A tyrosine on the edge of a β-strand sits at the centre of this site on histidinol-phosphate aminotransferase from Pseudomonadota, offering both an aromatic ring to pack against and a backbone to pair with. The binder is a 70-residue miniprotein. All structures and effects described here are a structural model's predictions, plausible but untested by experiment.

Target sequence: MKFRSTLAQLRAFDPPAALRDTTRPLLNLALNENSLGSSPAVAAAVAAALPQLHRYPPTFSDALRQALARRHGVAADRFLVGNGIFELLGLITQAFVAEGDEVVIPTPSFGWYAISARAAGARIVAVPLAAHAIDLDAVAAAVTPATRLVWLCNPHNPMGSLVAAGAIRRLLERLPADVAVVLDEAYAEYARPADLPDSAHWIDEHPNLIVLRTFSKAFGLAGLRVGYAIASPPAVRELGKLKSPPNVNSLAQVAALAALGDEDFLRRSVATVHEAARAYPGFCASRGLGYVPTHANFVMIDLGQDGDAAATEFLRQGIVIRSGSEIGLPSWIRVTLGLEHENRRVFELIDTLLAARRDGAAH

Starting binder: MEKLTLNEAYELFRKEFIAFYEEYLDEDLDARDAPYGITSPILKDEDGNDYIEVAFYAPKAERTIRVYLK

Co-folded model of the target and the binder:
């Protein structure tokens, strides 16, 4: 038995020990989940679907695609529903990238852009962020005749930053039309609408643009694994050839459809995150902590002390957060924005860490 | 050039950020437009000297200070 040599460049995902052991109740602020939960309409739709679990789902999620068409104001043939953005990311890489091709990735960003590229045998062209935001001019400069794929996560994971919609549009005008550009908009619902690209309609002028959206964040359906791509009809058809139908489960489809219909829950979900985000500027400034203003449901904070040690102390107190050490920012942490009482616990722990450092009494 | 320890550089950042925030805070702005400060990773100049950049942003002001490290 001989494995492909590209696997030697990969490591199996090894989740933090706290996430592997579920015997202790923990407040998980590490995965950017929705602390508000999900729409009551979702529970009702799921319950109504339970008698049909013995049947395969609609292969291409037609009802959900029609609802997405109404939401985005484009035809339903522009949508491909996936088993989360994670499936779609893999399909896109598979469709465009062969061994030796180049993939341009602003770095740091979502780690699975790079993992997917390595699994395909690609060369990763890492483009450093500028002031913790995507540097679109450097992205453009990194494109070569070997480039097949460019990733743009906006709002940005892990930094929470946002680049100007006009700058993204100008990038699309500058890049060769045969380079696929993926705009990962997993956090778009949290940004101000005026700050976002009109990305679904831009595809008409830039058919090499592919947009990713999810139900995992603002809609609160992380556990159901449902997301979608918006792309030109030819791109949807080509990506569809790689799907493992029927792989988007029935509960995910009915839940996503119900979630789209509940505008009140979506509004409250976004408002909850904006309330939490409003507390951070004054907290950080009064303590002299660097941070990146967030357009997502998480915040990156520079503690000025070891992020791994901070994450260990948070865990000791029953809270899971992300250390920035994994992304080359070892004094930083990333914290999901939660409910008011969850955020208050985070602030109290940061203050404890800051006080212990100043007193030198932490030993 | 004057060089600081990394801890001294963070103390400089803290002092400057508090002053910048107090000067440019506008309570009428959205929280996402509040004054903020960031630090860079450790960088090297042309001569191989380590430094960080400390930067401050508000809608009507920007300031960047290069801080060389011991």
């Amino acid at each position: 038995m001989k494995f492909r040599s590209t696997l030697a460049q990969l490591r199996a995902f090894d989740p933090p020990a706290a996430l592997r052991d579920t015997t202790r109740p923990l407040l998980n602020l590490a995965l950017n989940e929705n602390s508000l939960g999900s729409s009551p309409a979702v529970a009702a739709a799921v319950a109504a679907a339970l008698p049909q679990l013995h049947r395969y789902p609609p292969t291409f999620s037609d009802a959900l695609r029609q609802a997405l068409a109404r939401r985005h104001g484009v035809a339903a043939d522009r949508f491909l529903v996936g088993n989360g953005i994670f499936e779609l990311l893999g399909l896109i890489t598979q469709a465009f990238v062969a061994e030796g091709d180049e993939v341009v990735i602003p770095t740091p960003s979502f780690g699975w852009y790079a993992i997917s590229a390595r699994a395909a045998g690609a060369r990763i062209v890492a483009v450093p962020l500028a002031a913790h935001a995507i540097d679109l001019d450097a992205v453009a400069a990194a494109v070569t005749p070997a480039t097949r794929l460019v990733w743009l996560c906006n709002p940005h994971n892990p930094m929470g930053s946002l680049v100007a919609a006009g700058a993204i549009r100008r990038l699309l005008e500058r890049l060769p039309a045969d380079v696929a550009v993926v705009l990962d908009e997993a956090y778009a619902e949290y940004a101000r609408p005026a700050d976002l690209p009109d990305s679904a309609h831009w595809i008409d002028e830039h058919p090499n643009l592919i947009v990713l959206r999810t139900f995992s964040k603002a809609f609160g359906l992380a556990g159901l694994r449902v997301g979608y791509a918006i792309a030109s009809p030819p791109a949807v058809r080509e990506l569809g050839k790689l799907k493992s139908p029927p792989n988007v489960n029935s509960l995910a489809q009915v839940a996503a459809l119900a979630a789209l219909g509940d505008e009140d829950f979506l509004r409250r979900s976004v408002a909850t995150v904006h309330e939490a985000a409003r507390a951070y500027p004054g907290f950080c400034a009064s303590r002299g902590l660097g941070y990146v203003p967030t357009h997502a449901n998480f915040v990156m904070i520079d503690l000025g002390q070891d992020g791994d040690a901070a994450a260990t102390e948070f865990l000791r107190q029953g809270i899971v957060i992300r250390s920035g050490s994994e992304i080359g920012l070892p004094s930083w942490i990333r914290v999901t924005l939660g409910l008011e009482h969850e955020n208050r616990r985070v602030f109290e722990l940061i203050d404890t860490l800051l006080a212990a450092r100043r007193d030198g009494a932490a030993h | 050039m004057e060089k600081l320890t990394l801890n001294e550089a963070y103390e400089l950042f803290r002092k400057e950020f508090i002053a910048f925030y107090e000067e440019y805070l506008d309570e009428d702005l959205d929280a996402r437009d509040a004054p903020y400060g960031i630090t860079s990773p450790i960088l090297k100049d042309e001569d191989g000297n380590d430094y960080i950049e400390v930067a401050f942003y508000a809608p009507k002001a920007e300031r960047t200070i290069r801080v060389y490290l011991k």

At the start, the binder's first strand pairs with that tyrosine, Tyr291, while its first helix lies across the target's Pro281 to Gly290. The binder loop between helix and strand reaches toward the target's Arg192. Every edit is made in the binder, and each mutant is compared with the parent sequence, meaning the best design up to that point.

## Mutant 1: positions 36 and 38

The first strand takes threonine in place of Tyr36 and methionine in place of Ile38. Tyr36 rests against the target's Tyr291 and Pro293, and Ile38 against its Ala131 and His132.

Predicted affinity falls, so the parent sequence stays. The mutant has no reliable docked position. Threonine may cover less surface than the ring, but the two edits cannot be judged separately.

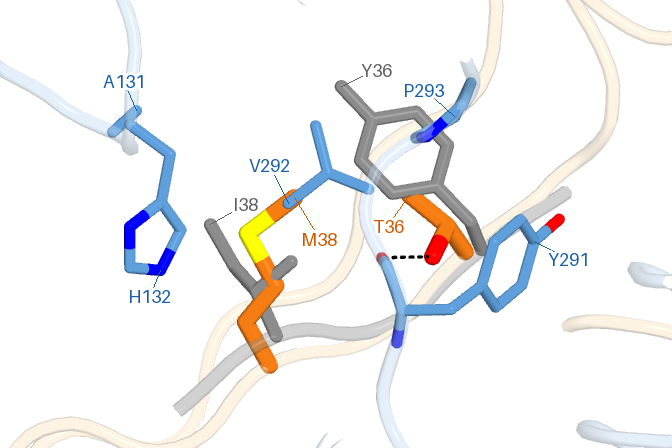
Threonine in place of Tyr36 and methionine in place of Ile38, with old side chains gray, new ones orange, and the target's Ala131, His132, Tyr291 and Pro293 blue. Throughout, dashed lines are the polar contacts of just the one model drawn; the text follows the consensus of the predictions, so the two can differ.

## Mutant 2: position 32

The loop receives glutamate in place of Arg32. This arginine hydrogen-bonds to the backbone of the target's Tyr190 and touches its Arg192, Thr294 and His295, bringing two positive charges close together.

The predicted effect is negative, and the edit is dropped. No convincing complex emerges. Arginine's reach and hydrogen bond probably outweigh any attraction glutamate could offer the target's Arg192.

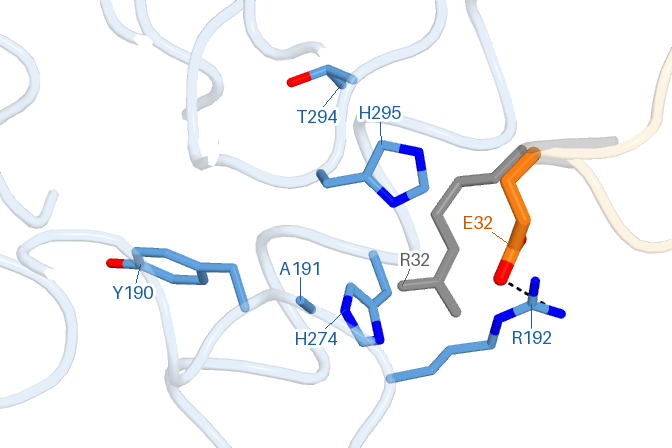
Glutamate in place of Arg32, near the target's Tyr190, Arg192, Thr294 and His295.

## Mutant 3: position 38

This mutant has threonine in place of Ile38, the strand residue lying against the target's Ala131 and His132.

Predicted affinity rises sharply, and this becomes the parent sequence. Thr38 hydrogen-bonds to the target's His132 and packs against both it and Trp332. Elsewhere, the binder's Pro35 and Thr39 gain backbone hydrogen bonds to the target's Tyr291 and Asp302, respectively. The binder's Tyr57 now meets target Ala131, while its Tyr10 lets go of target Asp302. Threonine likely succeeds by keeping isoleucine's strand-friendly β-branching while giving the histidine a polar partner.

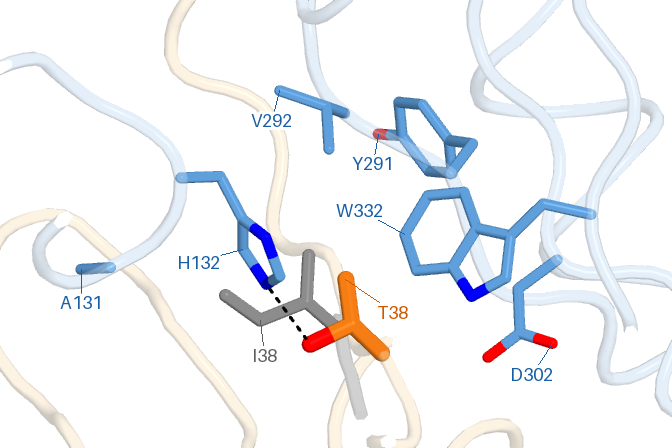
Threonine in place of Ile38, with the target's Ala131, His132, Asp302 and Trp332.

## Mutant 4: position 17

The first helix carries histidine in place of Phe17, whose ring sits among the target's Ala285, Gly288, Leu289 and Tyr291.

The predicted effect is strongly negative, and Phe17 stays. The binder can no longer be placed with confidence. A smaller, polar ring is probably a poor match for this largely nonpolar patch.

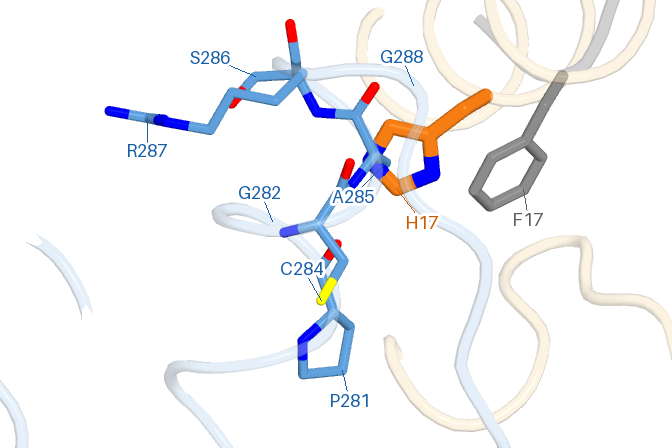
Histidine in place of Phe17, overlaid on the parent's pose beside the target's Cys284, Ala285 and Gly288.

## Mutant 5: positions 11 and 13

Here the helix has valine in place of Glu11 and glutamate in place of Phe13. Glu11 only grazes the target's Arg357, whereas Phe13 covers its Gly290.

Predicted affinity falls steeply, and neither edit is kept. The binding arrangement becomes uncertain. Glycine leaves backbone exposed for a ring to lie on, so putting a charge there is the likelier culprit, though neither edit is tested alone.

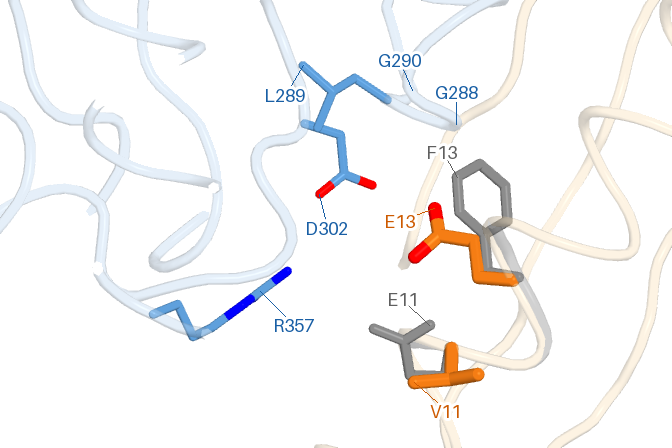
Valine in place of Glu11 and glutamate in place of Phe13, overlaid on the parent's pose near the target's Gly290 and Arg357.

## Mutant 6: positions 35 and 38

The edits are leucine in place of Pro35 and leucine in place of Thr38. The loop proline's backbone hydrogen-bonds to the target's Tyr291, and Thr38 engages its His132 and Trp332.

A large fall in predicted affinity leaves the parent sequence unchanged. There is no dependable complex to inspect. Leucine cannot supply threonine's hydroxyl, and losing proline may also loosen the approach to the strand.

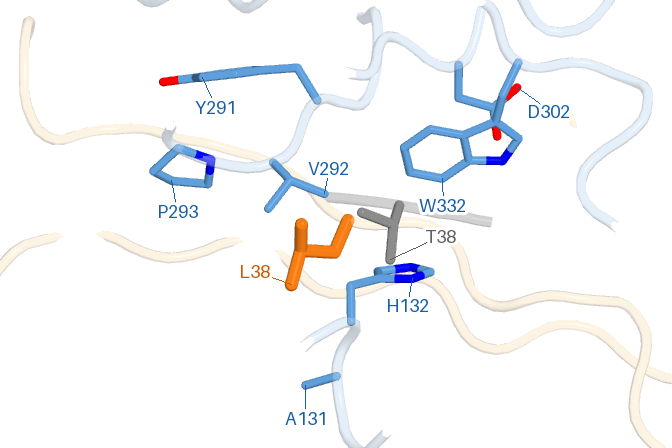
Leucine in place of Thr38, near the target's His132, Asp302 and Trp332.

## Mutant 7: positions 14 and 21

The helix takes alanine in place of Arg14 and tryptophan in place of Tyr21. Arg14 touches the target's Gly288, close to its like-charged Arg357, and Tyr21 leans on its Pro281 and Ala285.

The predicted effect is heavily negative, and both edits are discarded. With no trustworthy docking, the cause is open: alanine may give up useful packing, tryptophan may be too bulky, or both.

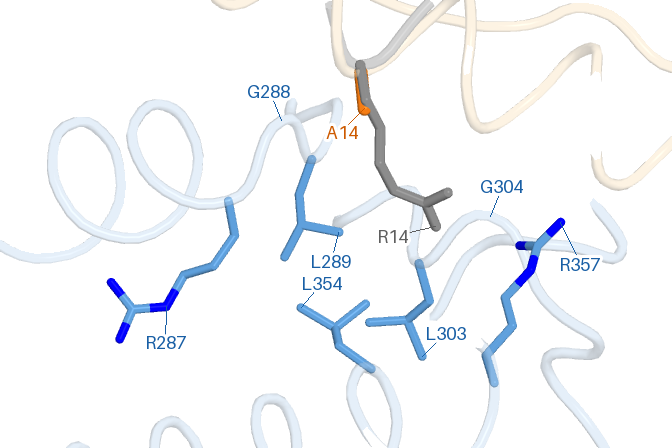
Alanine in place of Arg14, with the target's Gly288, Leu303 and Arg357.

## Mutant 8: position 36

The strand receives lysine in place of Tyr36, the ring that contacts the target's Tyr291 and Pro293.

Predicted affinity falls a long way, so Tyr36 remains. The mutant finds no well-defined position. Aromatic rings pack well against proline and other rings, and a flexible, charged chain probably cannot do the same job.

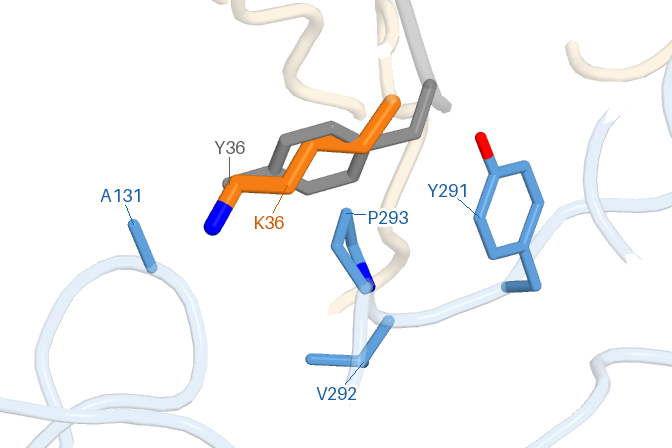
Lysine in place of Tyr36, beside the target's Tyr291 and Pro293.

## Mutant 9: position 37

This edit puts threonine in place of Gly37, which pairs backbone to backbone with the target's Tyr291.

The predicted effect is large and negative, and glycine is retained. No bound arrangement is well supported. Because the two backbones approach closely here, a branched side chain may prevent them from pairing.

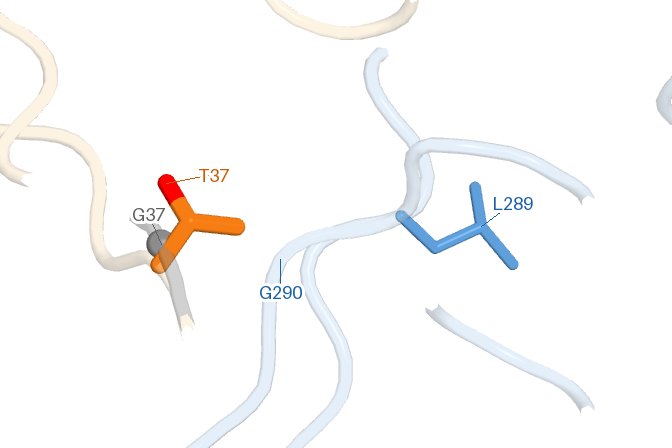
Threonine in place of Gly37, near the target's Leu289 and Gly290.

## Mutant 10: positions 16 and 22

The first helix has leucine in place of Glu16 and lysine in place of Glu22. Neither glutamate makes a lasting contact with the target.

Predicted affinity rises, and both edits join the parent sequence. The new residues make no lasting contact either, so the interface does not explain the gain. A steadier helix or a less negative overall charge might contribute.

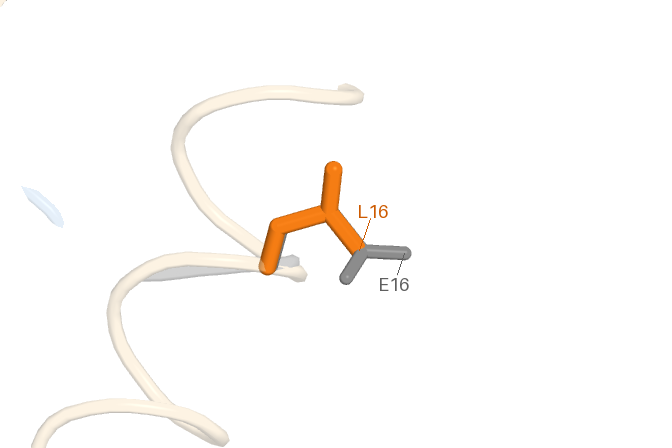
Leucine in place of Glu16, with no target residue close enough to be drawn.

## Mutant 11: positions 14 and 33

This mutant combines methionine in place of Arg14 with glutamate in place of Asp33. Arg14 lies on the target's Gly288 near its Arg357, while Asp33, in the loop, forms a salt bridge with its Arg192.

Predicted affinity falls sharply, and the pair is set aside. The complex cannot be modelled reliably. Both mutants lacking Arg14 fare badly, which hints that it is useful despite the nearby positive charge. Each carries another edit, however, and here the longer glutamate could disturb the loop.

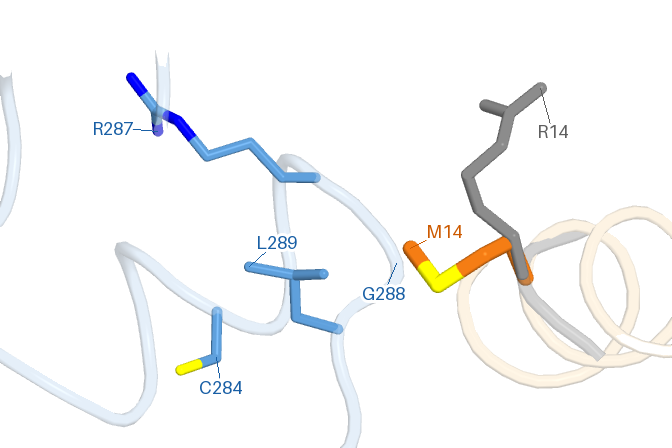
Methionine in place of Arg14, overlaid on the parent's pose near the target's Arg287, Gly288 and Leu289.

## Mutant 12: position 25

The loop takes phenylalanine in place of Leu25, which has no consistent partner on the target.

The predicted effect is negative, so leucine stays. Phe25 finds no regular partner either, although the binder's Thr39 gains packing against target Asp302. These contacts leave the loss unexplained.

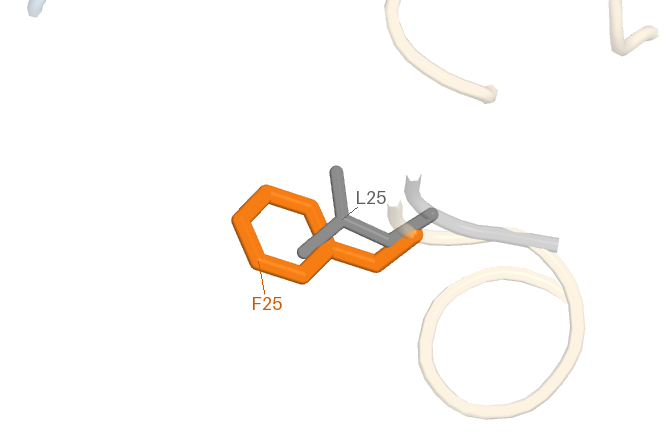
Phenylalanine in place of Leu25, with no target residue near enough to show.

## Mutant 13: positions 31 and 65

The edits are tyrosine in place of Ala31 and tyrosine in place of Ile65. Ala31, in the loop, touches the target's Arg278, while Ile65, on the fourth strand, has no persistent target contact.

The predicted effect is positive, and both tyrosines enter the parent sequence. Tyr31 spans the target's Ala277 and Arg278, and the binder's Arg32 gains a hydrogen bond to target His274. Tyr65 stays off the interface. Broader coverage of the target helix is a plausible reason, but an effect of Tyr65 on the fold cannot be excluded.

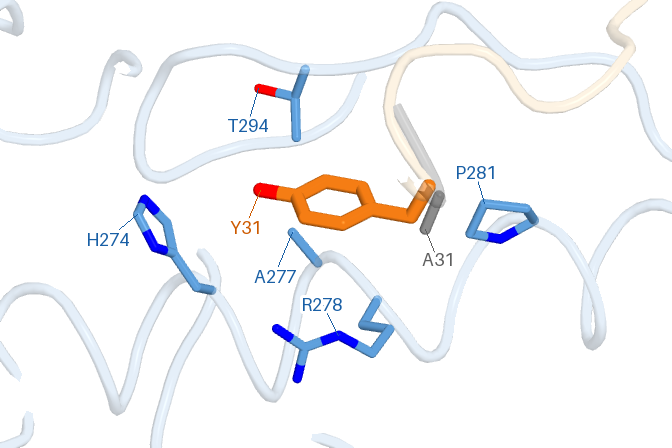
Tyrosine in place of Ala31, with the target's His274, Ala277 and Arg278.

## Mutant 14: positions 10 and 57

This mutant carries phenylalanine in place of Tyr10 and histidine in place of Tyr57. From the first helix, Tyr10 touches the target's Gly304; from the third strand, Tyr57 touches its Ala131.

Predicted affinity falls, and the parent sequence stands. Phe10 contacts the target's Gly304 and Ser331, but His57 loses hold of the target. That lost packing may be the cost, though the missing hydroxyl at position 10 could also matter.

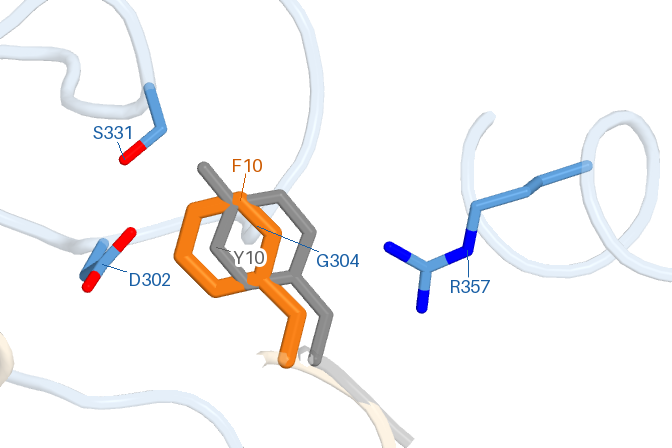
Phenylalanine in place of Tyr10, near the target's Asp302, Gly304 and Ser331.

## Mutant 15: positions 13 and 36

The binder has leucine in place of Phe13 and glutamate in place of Tyr36. Phe13 covers the target's Gly290, and Tyr36 meets its Tyr291 and Pro293.

The predicted effect is strongly negative, and both rings are retained. Leu13 makes no stable contact, and Glu36 touches the target's Val292 and Pro293 but misses Tyr291. The binder's Arg14 loses a hydrogen bond that the parent makes to the backbone of target Leu303, while its Tyr31 gains contacts with target His274 and Thr294. Together with earlier mutants, this suggests that flat aromatic surfaces suit both edited positions.

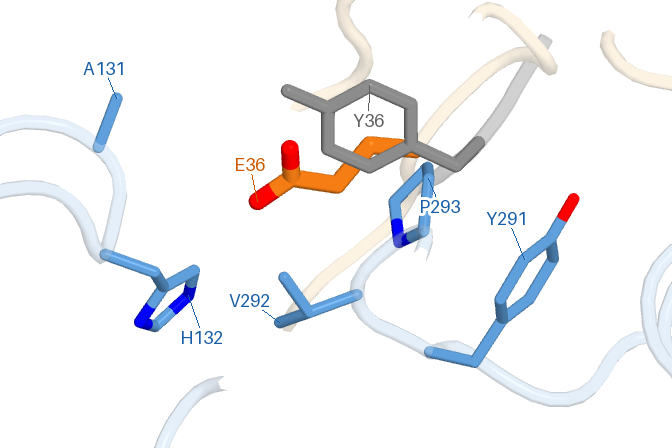
Glutamate in place of Tyr36, beside the target's Tyr291, Val292 and Pro293.

## Mutant 16: position 30

The loop receives methionine in place of Asp30, which in the current parent sequence forms a salt bridge with the target's Arg192.

Predicted affinity falls, so Asp30 is kept. Met30 has no regular target contact. The binder's Arg32 leaves target Arg192 and gains a hydrogen bond to the backbone of target Thr294, while its Tyr21 slips off target Pro281. The aspartate probably anchors the loop and offsets the two neighbouring positive charges.

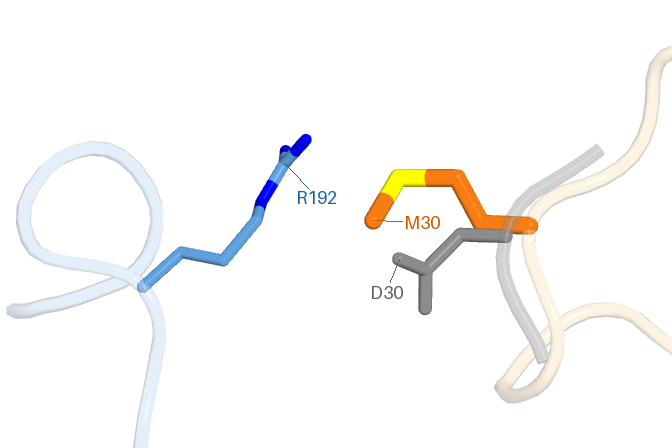
Methionine in place of Asp30, with the target's Arg192.

## Mutant 17: position 10

The helix takes arginine in place of Tyr10, whose side chain rests on the target's Gly304.

The predicted effect is negative, and tyrosine remains. Arg10 still touches that glycine and adds a hydrogen bond to its backbone, while the binder's Tyr31 and Arg32 gain packing against target His274. Added contacts do not account for a loss; arginine's flexibility, or its charge near target Arg357, may outweigh them.

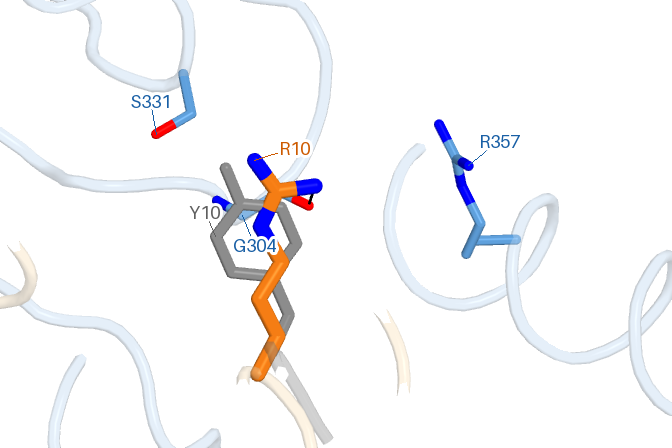
Arginine in place of Tyr10, near the target's Gly304, Ser331 and Arg357.

## What this target wants

The best design is mutant 13, whose predicted affinity is far above that of the start. It carries threonine in place of Ile38, leucine in place of Glu16, lysine in place of Glu22, and tyrosine in place of both Ala31 and Ile65.

Final binder: MEKLTLNEAYELFRKLFIAFYKEYLDEDLDYRDAPYGTTSPILKDEDGNDYIEVAFYAPKAERTYRVYLK

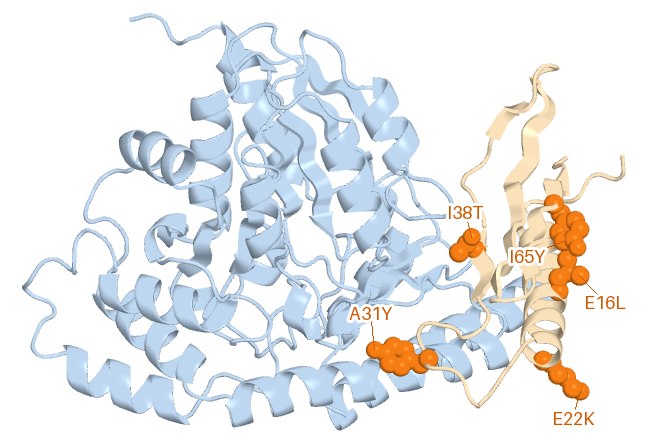
The whole final complex, with the target pale blue, the binder pale orange and side chains that differ from the start as orange spheres.

The predictions favor a binder strand paired closely with the target's Tyr291, with an aromatic ring at binder position 36, glycine at 37 and threonine at 38. That threonine, a small polar partner for the target's His132, gives the clearest single gain. Beside it, the binder's Thr39 hydrogen-bonds to target Asp302, though no edit tests it.

Along the binder's helix, the predictions favor phenylalanine at 17 over the nonpolar patch around target Ala285 and Leu289, and tyrosine at 10. The binder's Phe13, Arg14 and Tyr21 also seem worth keeping, on the weaker evidence of paired edits. In the loop, the favored arrangement is aspartate at 30 facing target Arg192, arginine at 32 as a long hydrogen-bond donor, and possibly tyrosine at 31 against the target helix.

The predictions argue against polar or charged replacements for the binder's central rings, added bulk at position 37, and removing an arginine merely because another positive charge is near. Extra contacts do not ensure higher predicted affinity, and edits away from the interface can move it in either direction.